User: The target is an FCP1 homology domain-containing protein from Desulfomicrobium baculatum: MIDRMDVIALDLEGTLISDAESQRPRPGLRKFLVACKKMAGRVVMFTAVKEDRFRAVARSLVNRRYVPPWFENMEYISWSGFKKDLRFIPRANPELAVLVDDYPDFVLSEQVHRWIKVESFQSPYSCYDTELSRVLKILEQMNE
The starting antibody Fv: VH: EVKLVESEGGLVQPGSSMKFSCTASGFIFEDYDMAWVRQVPGKGLEWVANISGISGKPDYLDSLKSRFIISRDNAKNILYLQMSSLKSEDTATYYCARQYSTNGFAYWGQGTTLTVSS VL: DIVMTQSQKFMSTSVGDRVSVTCKASQNIVKFLAWYQQKPGQSPKALIYSLTKRFSGVPDRFTGSGSGTDFTLTINNVQSEDLAYFCQQDNLQTSTFGGGTKLEIK

In silico complex, binder last:
Amino acid sequence: MIDRMDVIALDLEGTLISDAESQRPRPGLRKFLVACKKMAGRVVMFTAVKEDRFRAVARSLVNRRYVPPWFENMEYISWSGFKKDLRFIPRANPELAVLVDDYPDFVLSEQVHRWIKVESFQSPYSCYDTELSRVLKILEQMNE
Amino acid sequence: EVKLVESEGGLVQPGSSMKFSCTASGFIFEDYDMAWVRQVPGKGLEWVANISGISGKPDYLDSLKSRFIISRDNAKNILYLQMSSLKSEDTATYYCARQYSTNGFAYWGQGTTLTVSS
Amino acid sequence: DIVMTQSQKFMSTSVGDRVSVTCKASQNIVKFLAWYQQKPGQSPKALIYSLTKRFSGVPDRFTGSGSGTDFTLTINNVQSEDLAYFCQQDNLQTSTFGGGTKLEIK
Repeated sequence: MIDRMDVIALDLEGTLISDAESQRPRPGLRKFLVACKKMAGRVVMFTAVKEDRFRAVARSLVNRRYVPPWFENMEYISWSGFKKDLRFIPRANPELAVLVDDYPDFVLSEQVHRWIKVESFQSPYSCYDTELSRVLKILEQMNE
Repeated sequence: EVKLVESEGGLVQPGSSMKFSCTASGFIFEDYDMAWVRQVPGKGLEWVANISGISGKPDYLDSLKSRFIISRDNAKNILYLQMSSLKSEDTATYYCARQYSTNGFAYWGQGTTLTVSS
Repeated sequence: DIVMTQSQKFMSTSVGDRVSVTCKASQNIVKFLAWYQQKPGQSPKALIYSLTKRFSGVPDRFTGSGSGTDFTLTINNVQSEDLAYFCQQDNLQTSTFGGGTKLEIK
């Protein structure tokens, strides 16, 4: 087991926000993002949402103060096909990267040990949702 | 409302060139990938190419990439398709389409017909 | 290359029926499947994306289902219009369509 991570790769829809259309922030989103940035050298966006749409969504979330200003300009991972292979992250060791994602079918079987499963953020949207706090605790333990 | 309007089609001879344009309105053009999809009589729908909004990176159907060029003018909200060395199998109705946030094409133009025959 | 196969080109049905249009992918495409409707002489209209999600304004009589390689568009309360249905895979870079299924309404 590798004891540290250089990269935190974040999914968008169902993980950080509801979806690109409704753009509801998950409870604790800003605090979670700030903590991730302090913890890892790189925090990257690894989403099926196309980059142009992500930049527009992120701009909106920054303007509404739901995320830190750096979120709009964070590194976006270009990928294709059907799996979020951590090898798409340029200049990174996949064994030092972590994928935070709510959708199991995106995860390569050989990379499941680098995946933090998140319960999907979907309707009805609870203001008592604590999943980002739980994920943050897991990330802190991996960083030890 | 989202609108996509293709330029007028035409009849051309094999070996000719043709350029289609698509004028977009009702949305922030550069926030979306755009695509061309064609419909060949009797064969259904065939994706031709797409182009990223900000980066301008194109992707093509492999069989067409030596002859077709997709481009966009974000200041004018226009999508283009430049077609060269046209063949009879390029005869089709060509649709301008806007890609959705993830997959699929939510909005389509009315289509414009290219006929390539001698 | 990912091939999308709609094995039935034509299906006979009646107004008010429940019908299922099927589509098969040559490999696992996860949830990158969409469905379209096309009326004669018109451009395609988007129905379903991400396997099961309806585009805005699409009535709930259209439902998408399936997994991996086998997909179904279920149409409840078929209307009196002569319509074709197409499936599509979109792998975030390239795309392919099925050959289409035309409903023949009696």
Where do they meet?

Model: The site spans target helix residues, including D52, R53, R59 and F106, and loop residues, including E21, A48 to K50, W79 to F82 and Y103. Numbering is sequential along each chain. The structures and binding outcomes are all computed, with no measured affinities behind them.

User: VH I54 rests against target D52, while VL N91 hydrogen-bonds backbone to backbone with G81 and contacts F82. True or false: VH I to D at position 54 plus VL N to Y at position 91 weakens predicted binding.

Model: True, predicted binding is far weaker, with no reliable pose. Aspartate may repel D52, or tyrosine may crowd the G81 loop.

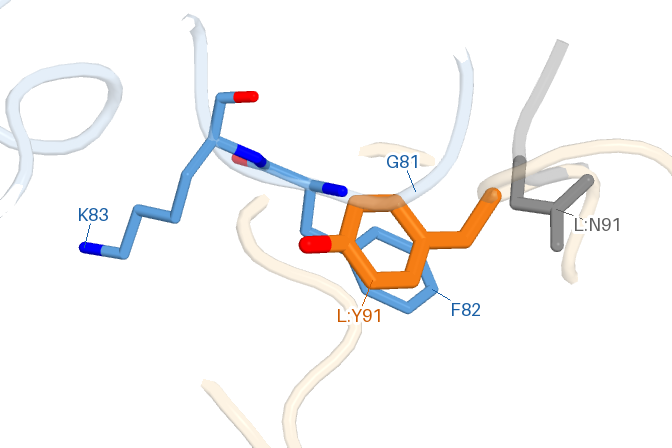
VL N to Y at position 91 near target G81 and F82, overlaid on the earlier pose, with the old side chain gray, the new orange and target residues blue. Here and below, any dashes link polar atoms that lie close in one sampled model; the text follows the consensus of the predictions, so the two can differ.

User: VH S52 grazes target D52, and VH T102 contacts A48 and V49. Should I expect S to A at position 52 with T to V at position 102 to change binding?

Model: Yes, for the worse in the model. VH A52 meets target D52, and V102 keeps only A48. New hydrogen bonds form elsewhere, but VH Q99 and S101 lose target K50, which may cost more.

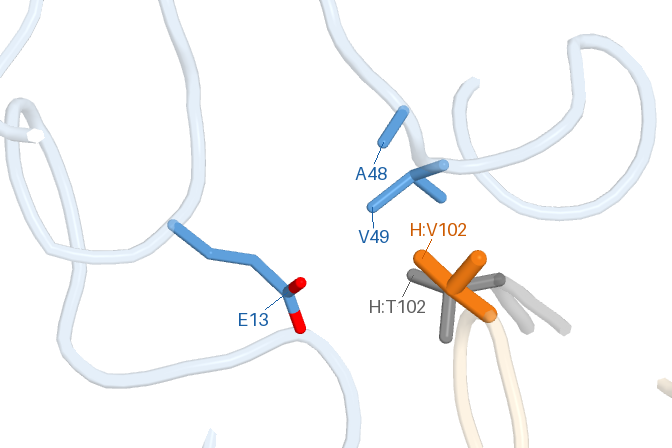
VH T to V at position 102, with target E13, A48 and V49.

User: VH S101 hydrogen-bonds to target E21 and the K50 backbone, and VL N91 holds G81. If my goal is tighter predicted binding, is VH S to N at position 101 with VL N to H at position 91 worth synthesizing?

Model: No, it is predicted to bind far worse, and its placement is uncertain. Larger side chains could disturb either backbone bond.

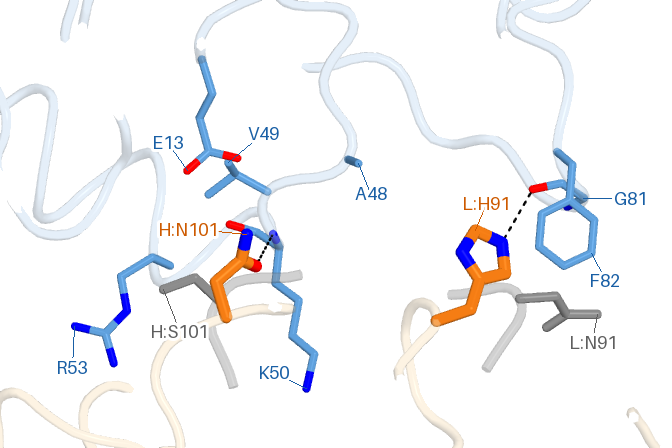
VH S to N at position 101 and VL N to H at position 91, near target K50 and G81.

User: VH D33 sits near the like-charged target D52, and VL D90 brushes K50. True or false: VH D to P at position 33 plus VL D to G at position 90 weakens modelled binding.

Model: True, the predicted loss is large, and no credible pose emerges. Proline and glycine may distort the loops, and both mutations remove an acid near K50.

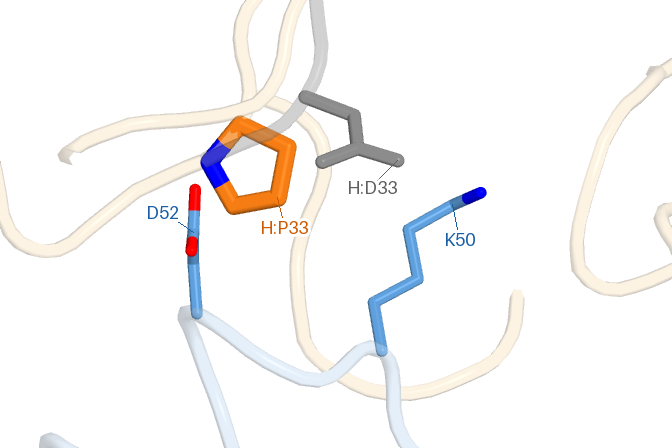
VH D to P at position 33, with target K50 and D52.

User: VH E30 skims target D52, and VL K31 lies against Y103 and F106. Should I expect VH E to D at position 30 with VL K to S at position 31 to leave binding intact?

Model: No, modelled binding falls sharply, without a dependable pose. Serine may be too short to cover those rings, though the VH mutation could contribute.

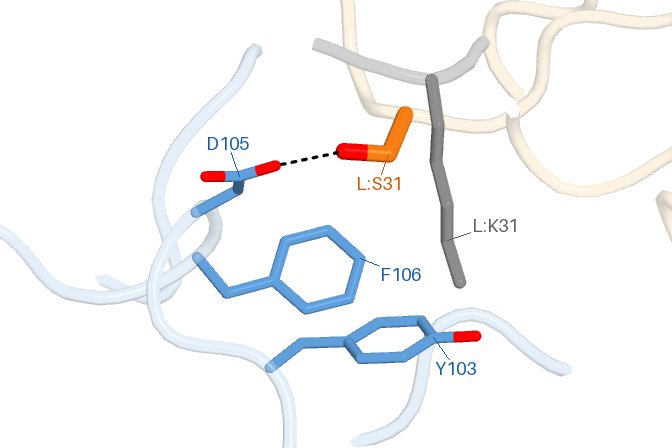
VL K to S at position 31, with target Y103, D105 and F106.

User: VH Y32 leans on target R53, and VL N91 on G81 and F82. Is VH Y to E at position 32 with VL N to R at position 91 worth making?

Model: No, it is expected to bind far worse and has no settled pose. Losing the ring against R53 or crowding G81 could each explain that.

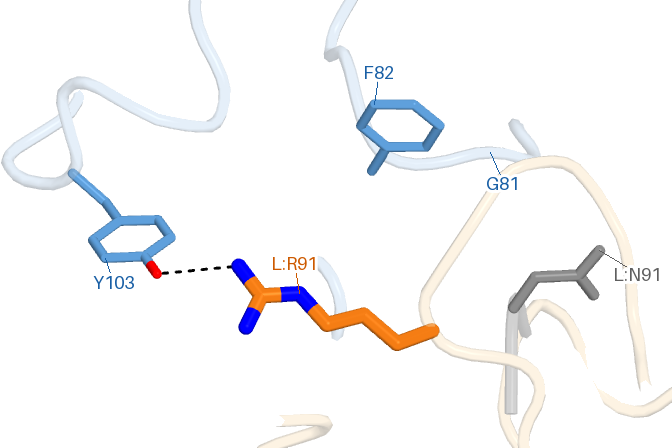
VL N to R at position 91, with target G81, F82 and Y103.

User: VL N91 holds target G81, and L92 touches W79. True or false: N to D at position 91 plus L to M at position 92 weakens computed binding.

Model: True, predicted binding drops steeply, with no trustworthy pose. Aspartate matches asparagine in size, so bulk alone cannot explain every loss involving N91. Its neutral amide may matter, though no variant isolates it.

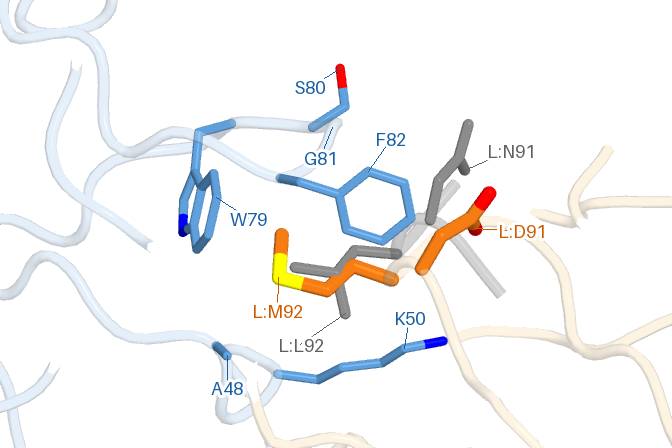
VL N to D at position 91 and L to M at position 92, beside target W79 to F82.

User: VH D33 lies near target D52, and VH Q99 rests on K50. Should I expect D to E at position 33 with Q to E at position 99 to change binding?

Model: Yes, for the better in the prediction, and this variant replaces the starting design as the incumbent. Both glutamates form salt bridges with K50, and VH S101 gains contact with R53. Longer reach at 33 and added charge at 99 plausibly suit the lysine.

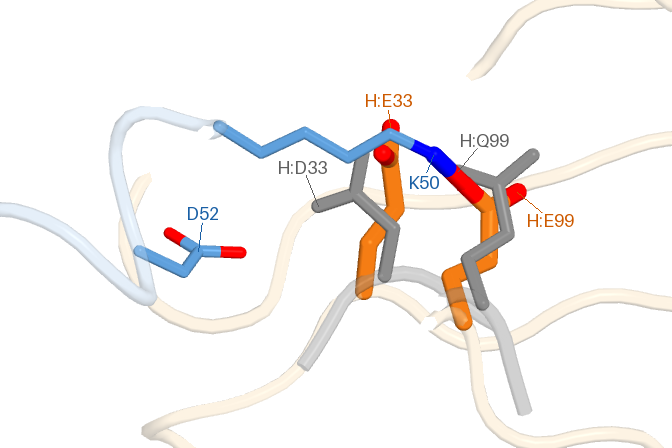
VH D to E at position 33 and Q to E at position 99, with target K50 and D52.

User: VH S101 now bonds to target K50 and R53, while VL F32 contacts A48, W79, F82 and F106. Is VH S to I at position 101 with VL F to T at position 32 worth synthesizing?

Model: No, it is expected to bind far worse than the incumbent, and its pose is unresolved. Isoleucine may crowd the K50 backbone, and threonine may underfill a hydrophobic patch.

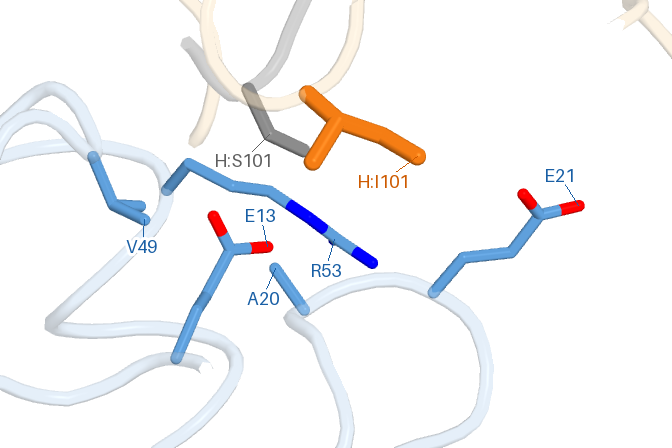
VH S to I at position 101, near target E21, V49 and R53.

User: VH S52 hydrogen-bonds to target D52, and VH G104 has no lasting target contact. True or false: S to T at position 52 plus G to A at position 104 weakens predicted binding.

Model: False; predicted binding barely shifts, so the incumbent stays. T52 keeps the bond and adds packing, while A104 stays clear. The pose moves, and new backbone bonds to target D52 and R53 perhaps offset the lost VH E99 salt bridge and S101 bonds.

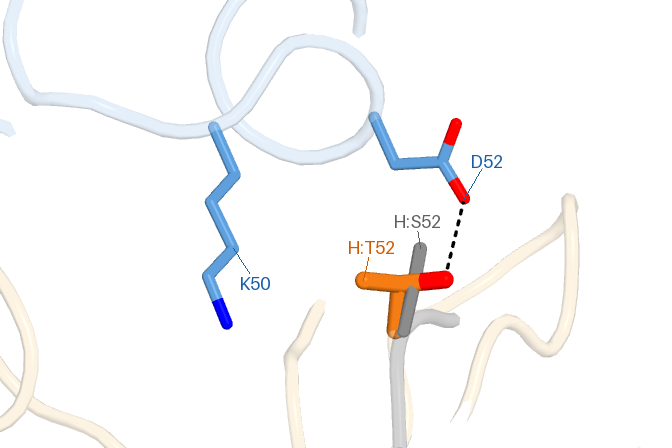
VH S to T at position 52 near target K50 and D52, with the old binder overlaid on the new pose.

User: VH E30 only grazes target D52, whereas VL F32 meets A48, W79, F82 and F106. Should I expect VH E to L at position 30 with VL F to L at position 32 to change binding?

Model: Yes, modelled binding improves, making this the incumbent. VH L30 still grazes D52, and VL L32 keeps only A48. Backbone bonds appear from VH E33 to D52 and VL K31 to Y103. A smaller hydrophobe may let the loops settle, or removing an acid near D52 may help.

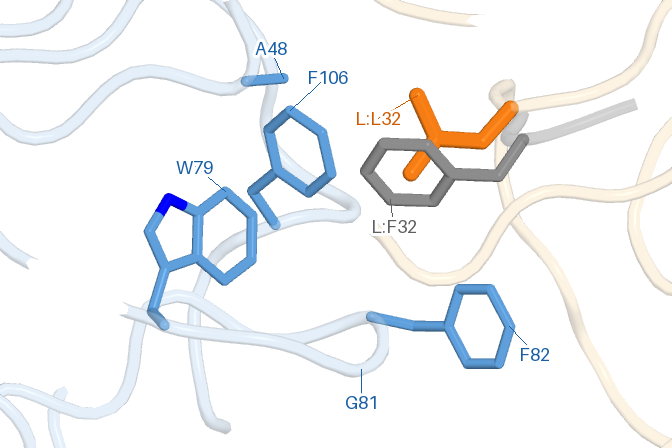
VL F to L at position 32, with target A48, W79, F82 and F106.

User: VH Y32 hydrogen-bonds to target R53, and VH S101 contacts R53 and bonds to the K50 backbone. Is Y to F at position 32 with S to R at position 101 worth making?

Model: No, it is predicted to bind far worse. VH F32 still touches R53 but cannot hydrogen-bond to it. R101 forms salt bridges with E13 and D19 yet loses the K50 bond, which probably matters more.

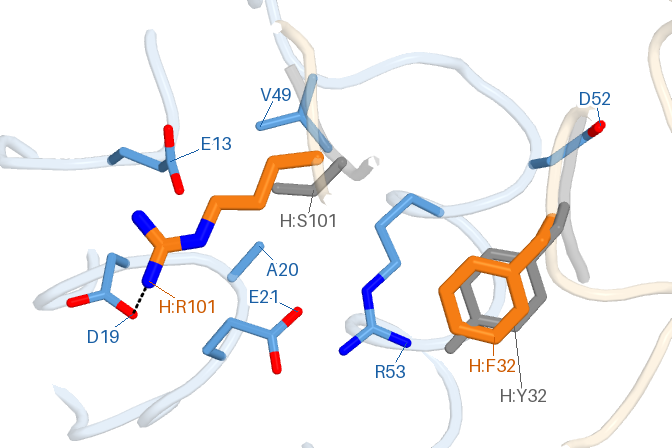
VH Y to F at position 32 and S to R at position 101, near target E13, D19 and R53.

User: VH A106 makes no stable target contact, and VL Q93 brushes S80. True or false: VH A to G at position 106 plus VL Q to D at position 93 weakens modelled binding.

Model: True, the computed loss is large. Neither new residue holds the target, and the contacts do not explain the drop.

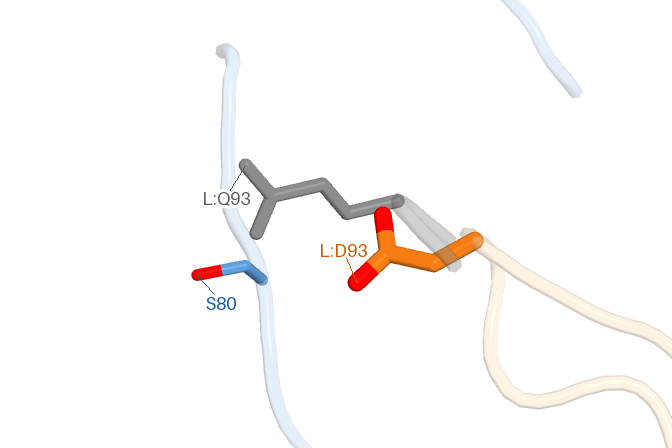
VL Q to D at position 93, with target S80.

User: VH S55 has no persistent target contact, and VH Y100 rests on E21. Should I expect S to T at position 55 with Y to F at position 100 to leave binding intact or change it?

Model: It changes predicted binding for the better, and both mutations join the incumbent. T55 just reaches E51, and F100 stays against E21. The hydroxyl seems dispensable, but these small contact changes leave the gain unexplained.

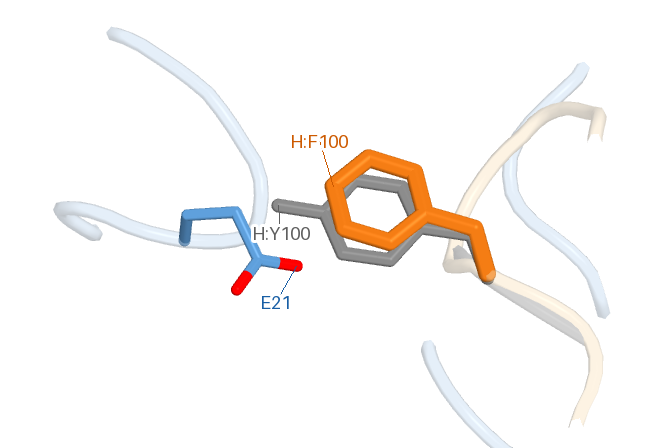
VH Y to F at position 100, with target E21.

User: VH D31 touches target A56 and forms a salt bridge with R59; VL D90 forms one with K50. Is VH D to R at position 31 with VL D to N at position 90 worth synthesizing?

Model: No, its computed binding is far worse. R31 puts a positive charge beside R59, N90 only skims K50, and VH S101 loses its backbone bond. VH E33 regains a salt bridge with K50, apparently too little to compensate.

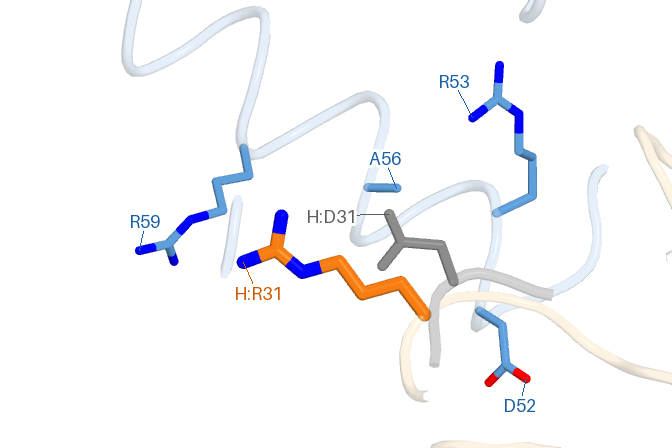
VH D to R at position 31, with target R53, A56 and R59.

User: Which design is best overall, and what does this target want?

Model: The incumbent, which has a confidently modelled interface and is predicted to bind far better than the start: VH: EVKLVESEGGLVQPGSSMKFSCTASGFIFLDYEMAWVRQVPGKGLEWVANISGITGKPDYLDSLKSRFIISRDNAKNILYLQMSSLKSEDTATYYCAREFSTNGFAYWGQGTTLTVSS VL: DIVMTQSQKFMSTSVGDRVSVTCKASQNIVKLLAWYQQKPGQSPKALIYSLTKRFSGVPDRFTGSGSGTDFTLTINNVQSEDLAYFCQQDNLQTSTFGGGTKLEIK

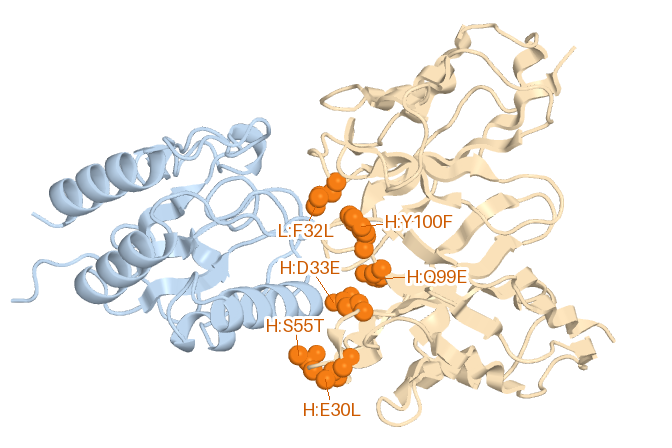
The final complex, with the target pale blue, the binder pale orange and the changed side chains as orange spheres.

It carries VH L30, E33, T55, E99 and F100, plus VL L32. Because mutations came in pairs, individual preferences are inferences.

The predictions favor acids around target K50, at VH 33 and 99 and VL 90, and an aspartate at VH 31 facing R59. They favor tyrosine at VH 32 against R53, a hydroxyl at VH 52 for target D52, and a small serine at VH 101 along the K50 backbone. The patch of A48, W79, F82, Y103 and F106 suits VL I29, V30, L32 and L92 and the long side chain of K31, with N91 holding G81.

They argue against enlarging VH 101, replacing VL N91, removing acids near K50 or placing positive charge beside R59.